# Mutations in a minibinder against an SprT-like domain-containing protein

Target, an SprT-like domain-containing protein (possibly one domain of it): MKEKSYNLFGSTWKIQFVDEVVGENDKWLFGETESPSRVITISTKKPDGSKLSKDEIELTVLHEIVHSIFQTGQYMSCDNDEPLVEWTARCLKALKEQHII

Starting minibinder, 66 residues: MDLEKLTNKQLTGLAIVLDVAIDFLEAAKKAAKKGSDEDKDIKRKIKATKKLLRETNEQLKKNAQQ

Backbone model:
Amino acid sequence: MKEKSYNLFGSTWKIQFVDEVVGENDKWLFGETESPSRVITISTKKPDGSKLSKDEIELTVLHEIVHSIFQTGQYMSCDNDEPLVEWTARCLKALKEQHII
Amino acid sequence: MDLEKLTNKQLTGLAIVLDVAIDFLEAAKKAAKKGSDEDKDIKRKIKATKKLLRETNEQLKKNAQQ
Repeated sequence: MKEKSYNLFGSTWKIQFVDEVVGENDKWLFGETESPSRVITISTKKPDGSKLSKDEIELTVLHEIVHSIFQTGQYMSCDNDEPLVEWTARCLKALKEQHII
Repeated sequence: MDLEKLTNKQLTGLAIVLDVAIDFLEAAKKAAKKGSDEDKDIKRKIKATKKLLRETNEQLKKNAQQ
């Protein structure tokens, strides 16, 4: 299992890559952010056994990192807005690919 | 990026994450060897990211003023 970490406002966050993230009621998830433990878990495989692409995994990582930022800063109206979180993650991906950040 | 086309919520979210990105870049710069290619690249990225953050905040201010 691959693991990465980063520091956000004095707290350490961990990113773990697993085959499949399974949430409540055995529901498959692309990824999950767990605020009390500060762990992000990312699926690398779909329920049908096929691999997620590098781009899909990267976007999910960014999506969950955006959640961690909004949760840590207590921007809960932003954190609860899944379309906003996804749009923000896509912006970060684009800026990163263009070497702006 | 055409900031005038973004909603205030999009601009707010962007500003929040850009501010964090700058913190990460500044921490990475402190760890980089002074004067190295890595140091110069990080400095360029800090400048660009700060510019985008300023523009984002200015757009939010314009929107609030009518």

The site combined a largely hydrophobic helical surface of the target (including I69, F70, L84, W87 and L92), a strand (Y6 to L8), and loops carrying F9, Y75, D81 and H99 to I101. Binder helix 1 lay across the helical surface and reached the strand, while helix 2 met the target's C-terminal end.

All structures and binding outcomes were predictions from a modelled interface, not measurements. Each round mutated the best design so far, called the reference, and was compared with it.

## Round 1: F24Y

Binder F24, in helix 1, packed against target Y6 and L8. With F24Y, predicted affinity decreased relative to the reference. The tyrosine made no stable target contact, suggesting that its added hydroxyl was poorly accommodated beside the strand.

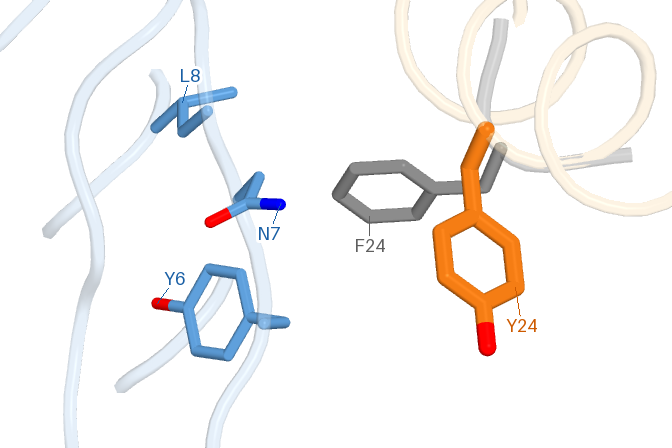
F24Y near target Y6, N7 and L8, with the old side chain in gray, the new one in orange and target residues in blue. These views use one predicted model apiece and draw its polar contacts as dashes; the text follows the consensus of the predictions, so the two can differ.

## Round 2: F24L

Leucine replaced the same ring that lay against target Y6 and L8. After F24L, the binder was predicted to hold the target far more loosely than the reference did. L24 only grazed target N7, although binder Q10 gained contact with target L84. A smaller aliphatic side chain probably could not reproduce the ring's packing.

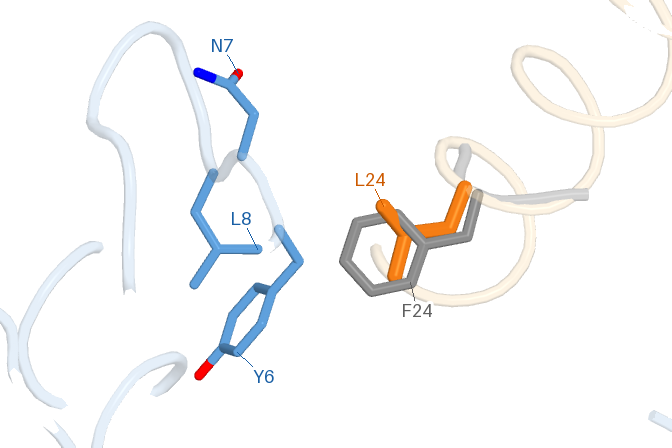
F24L beside target Y6, N7 and L8.

## Round 3: I16Q

Binder I16, in helix 1, rested against target F70 and Y75. In the I16Q variant, predicted recognition of the target was much poorer than in the reference. The model gave no reliable placement, but a polar amide plausibly suited this aromatic patch badly.

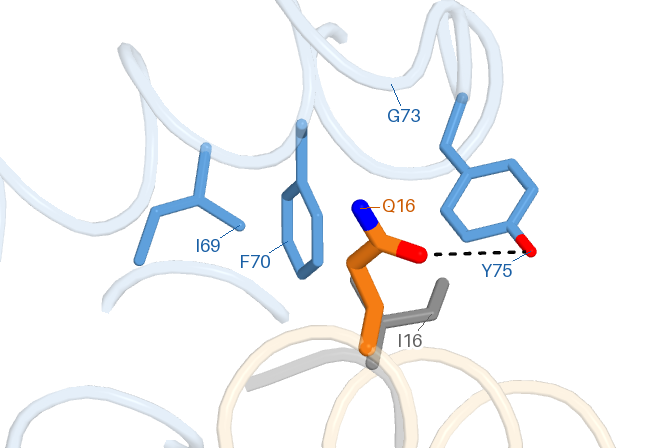
I16Q with target I69, F70, G73 and Y75.

## Round 4: I16T and K45R

Binder I16 contacted target F70 and Y75, while K45, in helix 2, contacted I100 and I101. The predicted binding outlook for I16T with K45R was strongly negative. Both new residues kept those partners, and binder K9 and Q10 gained contacts, but V17 lost target F70. Threonine may have supplied too little hydrophobic surface, although the two effects could not be separated.

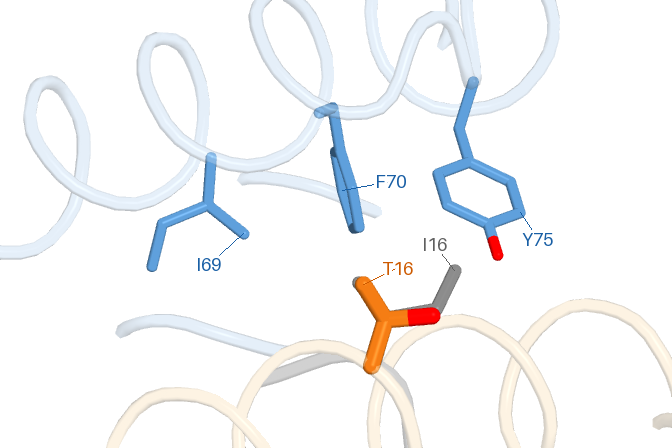
I16T with target I69, F70 and Y75.

## Round 5: Q10W and A48Y

Binder Q10, in helix 1, lay against target W87, and A48, in helix 2, brushed I100. The Q10W/A48Y variant was predicted to bind much less tightly than the reference. W10 hydrogen-bonded to target D81 and contacted P83, L84 and W87, while Y48 packed against I100. Binder T49 lost its hydrogen bond to the I100 backbone. The bulky rings may have shifted the fit despite their added contacts.

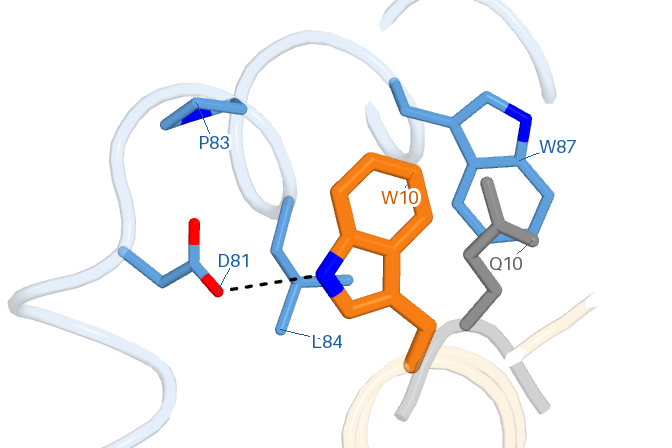
Q10W among target D81, P83, L84 and W87.

## Round 6: K9R and T49L

Binder K9, in helix 1, formed a salt bridge with target D81 and touched L84. Binder T49, in helix 2, hydrogen-bonded to the target's I100 backbone and contacted I101. Together, K9R and T49L gave a large loss in computed affinity. No dependable arrangement emerged, leaving the cause unresolved.

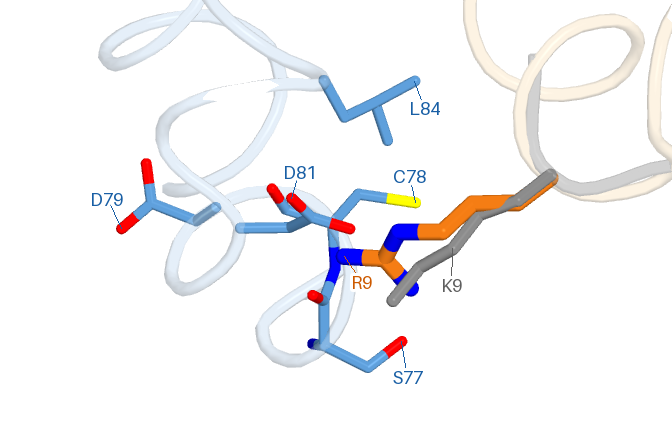
K9R, with the variant laid onto the earlier design's pose, near target S77, C78, D81 and L84.

## Round 7: I16M

Methionine replaced binder I16 against target F70 and Y75. With I16M, predicted affinity fell sharply relative to the reference. M16 kept both partners, but as in round 4, binder V17 lost target F70 while K9 and Q10 gained contacts. Hydrophobicity alone seemed insufficient, and isoleucine's branched shape probably mattered.

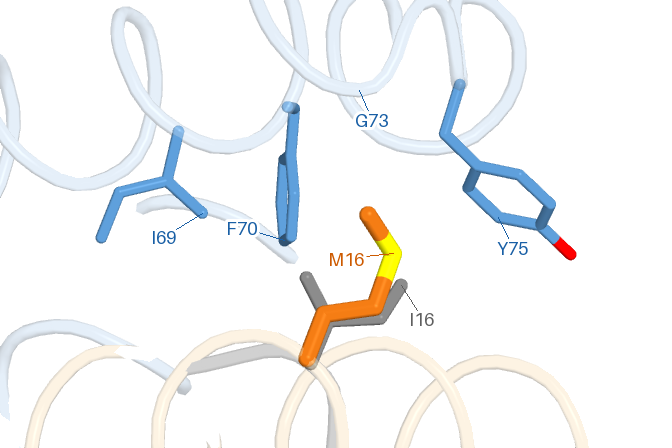
I16M beside target I69, F70, G73 and Y75.

## Round 8: T49I

Binder T49 engaged the backbone of target I100 and packed against I101. After T49I, the binder was expected to hold the target far more loosely than the reference did. The complex could not be modelled with confidence. Exchanging a hydroxyl for a larger nonpolar group may have disturbed the fit at the target's C-terminal end.

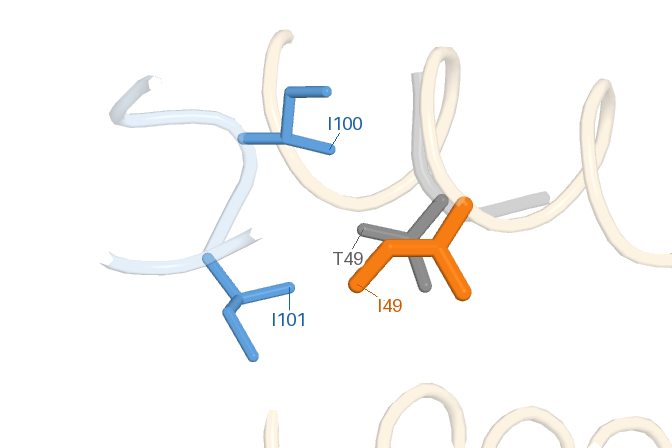
T49I beside target I100 and I101.

## Round 9: L14I and I16Y

In helix 1, binder L14 lightly touched target W87 and C91, and I16 contacted F70 and Y75. In the L14I/I16Y variant, predicted recognition was far poorer than in the reference. Its placement was uncertain, so contacts offered no explanation. Crowding by tyrosine was plausible, but L14I could also have contributed.

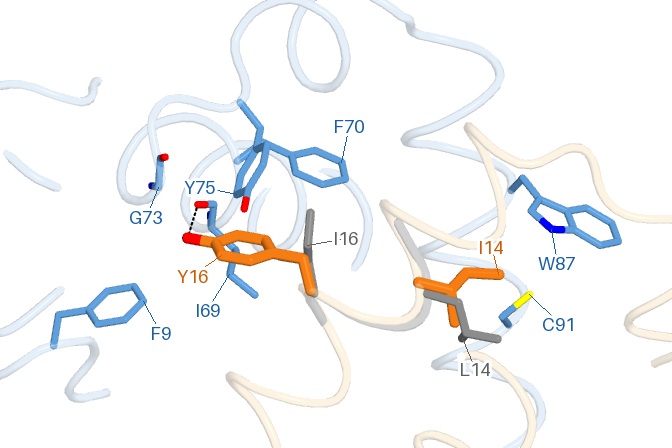
I16Y and L14I with target residues including F70, Y75, W87 and C91.

## Round 10: V20A

Binder V20, in helix 1, packed against target L8, F9 and I69. The predicted binding outlook for V20A was positive, and this variant replaced the starting design as the reference. A20 retained F9 and I69, binder D23 gained contact with F9, and binder K9 hydrogen-bonded to target S77. The smaller side chain may have let the helix settle closer.

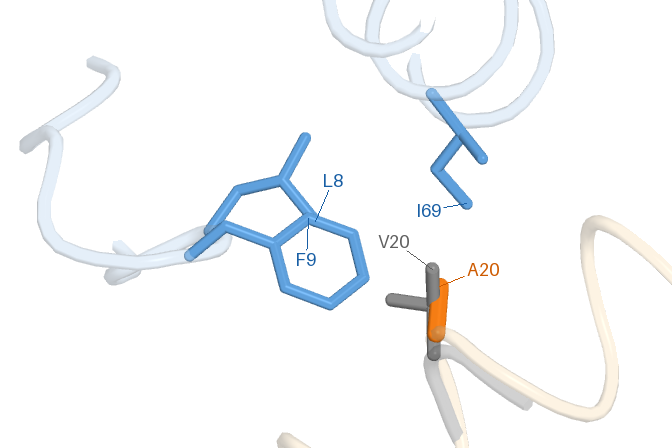
V20A facing target L8, F9 and I69.

## Round 11: A20W

Binder A20 sat against target F9 and I69. The A20W variant was predicted to bind less tightly than the reference. Tryptophan reached target L8, I65 and I69, but neither it nor binder D23 contacted F9. This was consistent with limited room at position 20, and alanine was kept.

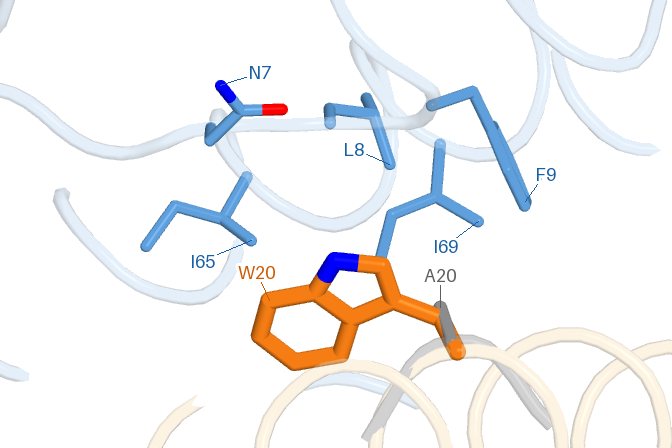
A20W with target N7, L8, F9, I65 and I69.

## Round 12: A21V

Binder A21, in helix 1, had no persistent target contact. A21V gave a gain in computed affinity and was carried forward. Valine reached target I101, probably filling a small hydrophobic gap. Binder K9 traded packing on target D81 for C78 while keeping its salt bridge, and binder T49 lost its hydrogen bond to I100.

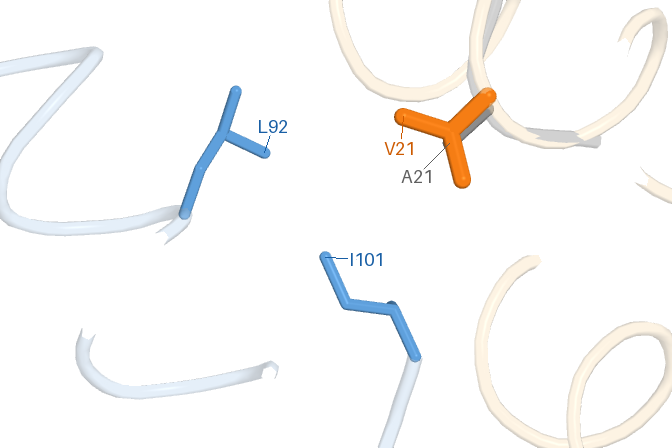
A21V near target L92 and I101.

## Round 13: T49L

Binder T49 now only packed against target I101. With T49L, predicted affinity decreased greatly relative to the reference. Leucine kept that contact, but binder V21 lost its own with I101. Because the reference already lacked the hydrogen bond to I100, excess bulk seemed the better explanation for both leucine and isoleucine here.

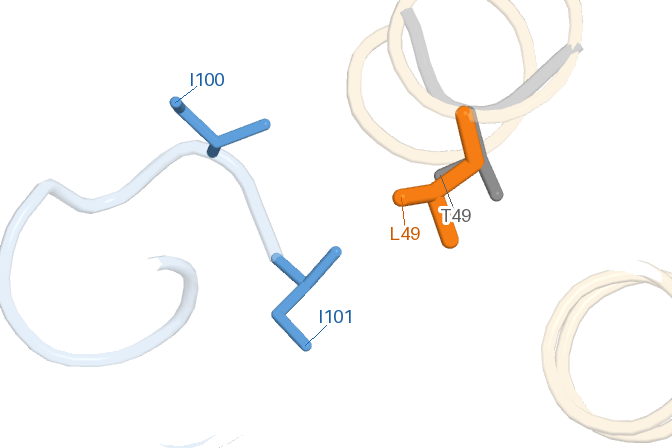
T49L beside target I100 and I101.

## Round 14: K9F

Binder K9 paired with target D81, hydrogen-bonded to S77 and touched C78 and L84. After K9F, the binder was predicted to hold the target much more loosely than the reference did. The ring packed against C78, D81 and L84, but both polar interactions disappeared. Nonpolar contact apparently could not substitute for lysine's charged amine.

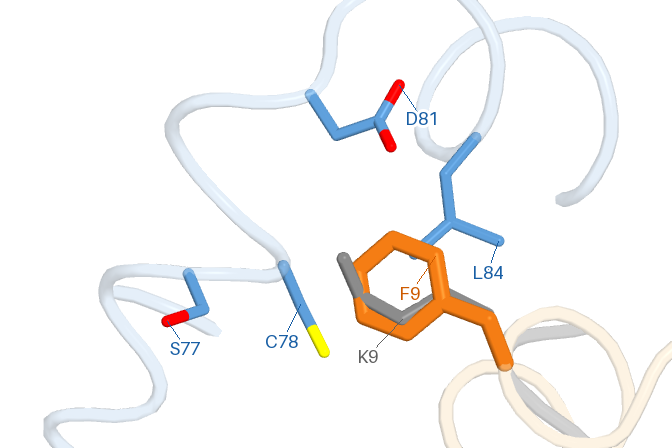
K9F among target S77, C78, D81 and L84.

## Round 15: R44L

Binder R44, in helix 2, hydrogen-bonded to the backbone of target H99. In the R44L variant, predicted recognition was poorer than in the reference. Leucine made no lasting contact, presumably because it lacked arginine's reach and hydrogen-bond donors.

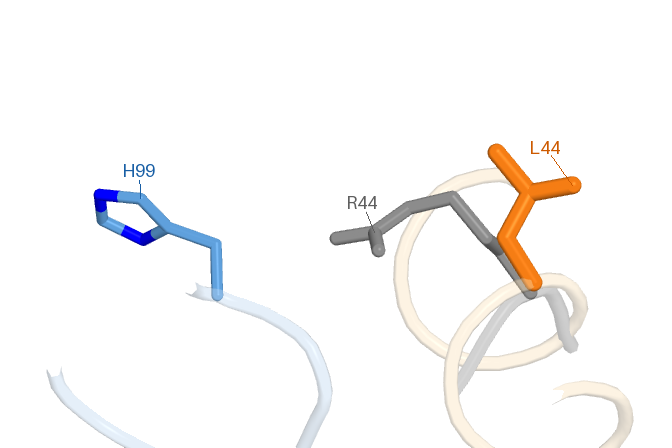
R44L near target H99.

## Round 16: L25H and A27D

Neither L25 nor A27, both in binder helix 1, contacted the target consistently. The predicted binding outlook for L25H with A27D was positive, and both entered the reference. D27 packed against and hydrogen-bonded to target N7, H25 grazed I101, and binder F24 regained contact with target Y6. The new hydrogen bond was a plausible contributor, but neither mutation was tested alone.

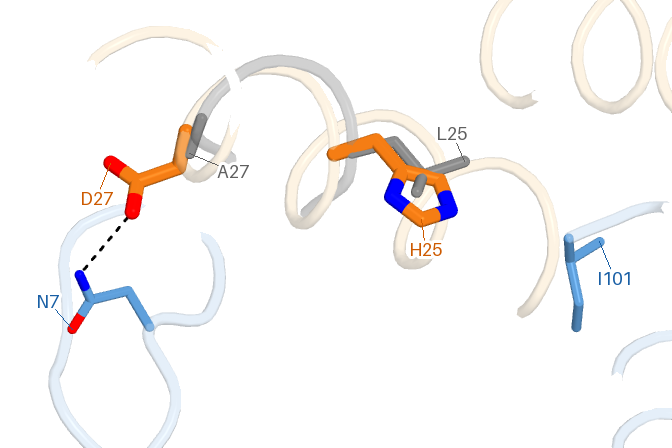
A27D and L25H with target N7 and I101.

## Round 17: Q10E and I16T

Binder Q10 lay against target W87, and I16 against F70 and Y75. Together, Q10E and I16T gave a large loss in computed affinity. Those contacts persisted and E10 added target L84, while binder M1 lost target L95. The contacts explained little, although threonine's smaller nonpolar surface or a negative charge near target D81 might have been responsible.

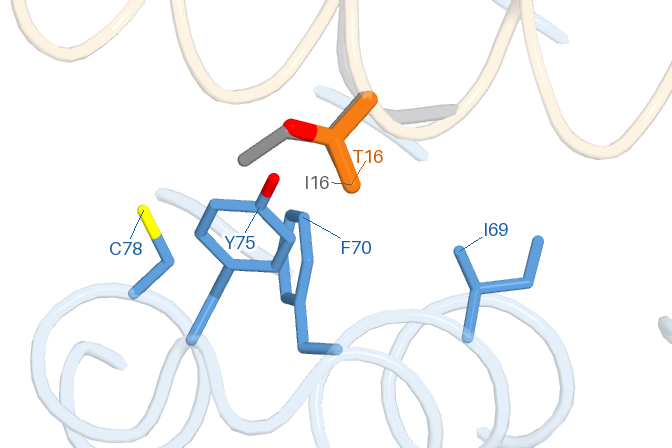
I16T with target I69, F70, Y75 and C78.

## Final design: V20A, A21V, L25H and A27D

The best design came from round 16. It had a confidently modelled interface and was predicted to bind far better than the starting design.

Final sequence: MDLEKLTNKQLTGLAIVLDAVIDFHEDAKKAAKKGSDEDKDIKRKIKATKKLLRETNEQLKKNAQQ

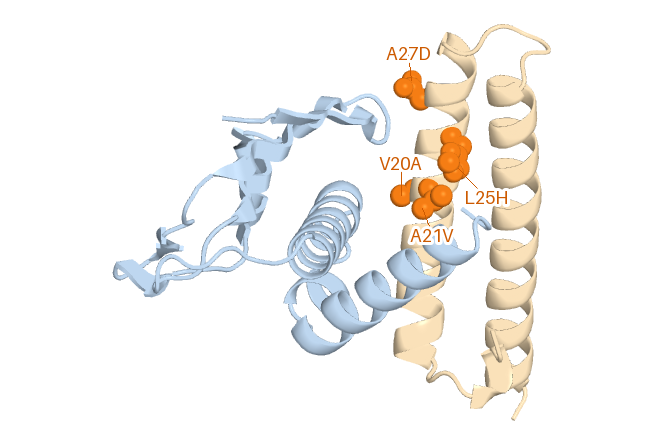
The whole final complex, with the target in pale blue, the binder in pale orange and side chains that differ from the start as orange spheres.

## What the predictions favored

The predictions favored a closely fitted hydrophobic face on binder helix 1: isoleucine at 16 against target F70 and Y75, alanine at 20 against F9 and I69, valine at 21 against I101, and phenylalanine at 24 against Y6. Binder V17 sat among the target's helices at the center of this face, but was never varied.

Around that face, they favored polar side chains with specific partners: lysine at 9 for target D81 and arginine at 44 for the H99 backbone. Aspartate at 27, facing target N7, was favored in combination with histidine at 25. Beside target I101, position 49 fared best as a compact threonine.

The changes to avoid were polar or differently shaped residues at 16, bulk at 20, larger aliphatic residues at 49, tyrosine or leucine at 24, and nonpolar replacements at 9 and 44. Large aromatics introduced together at 10 and 48 added contacts yet sharply lowered predicted affinity, suggesting that fit mattered more at this site than added surface.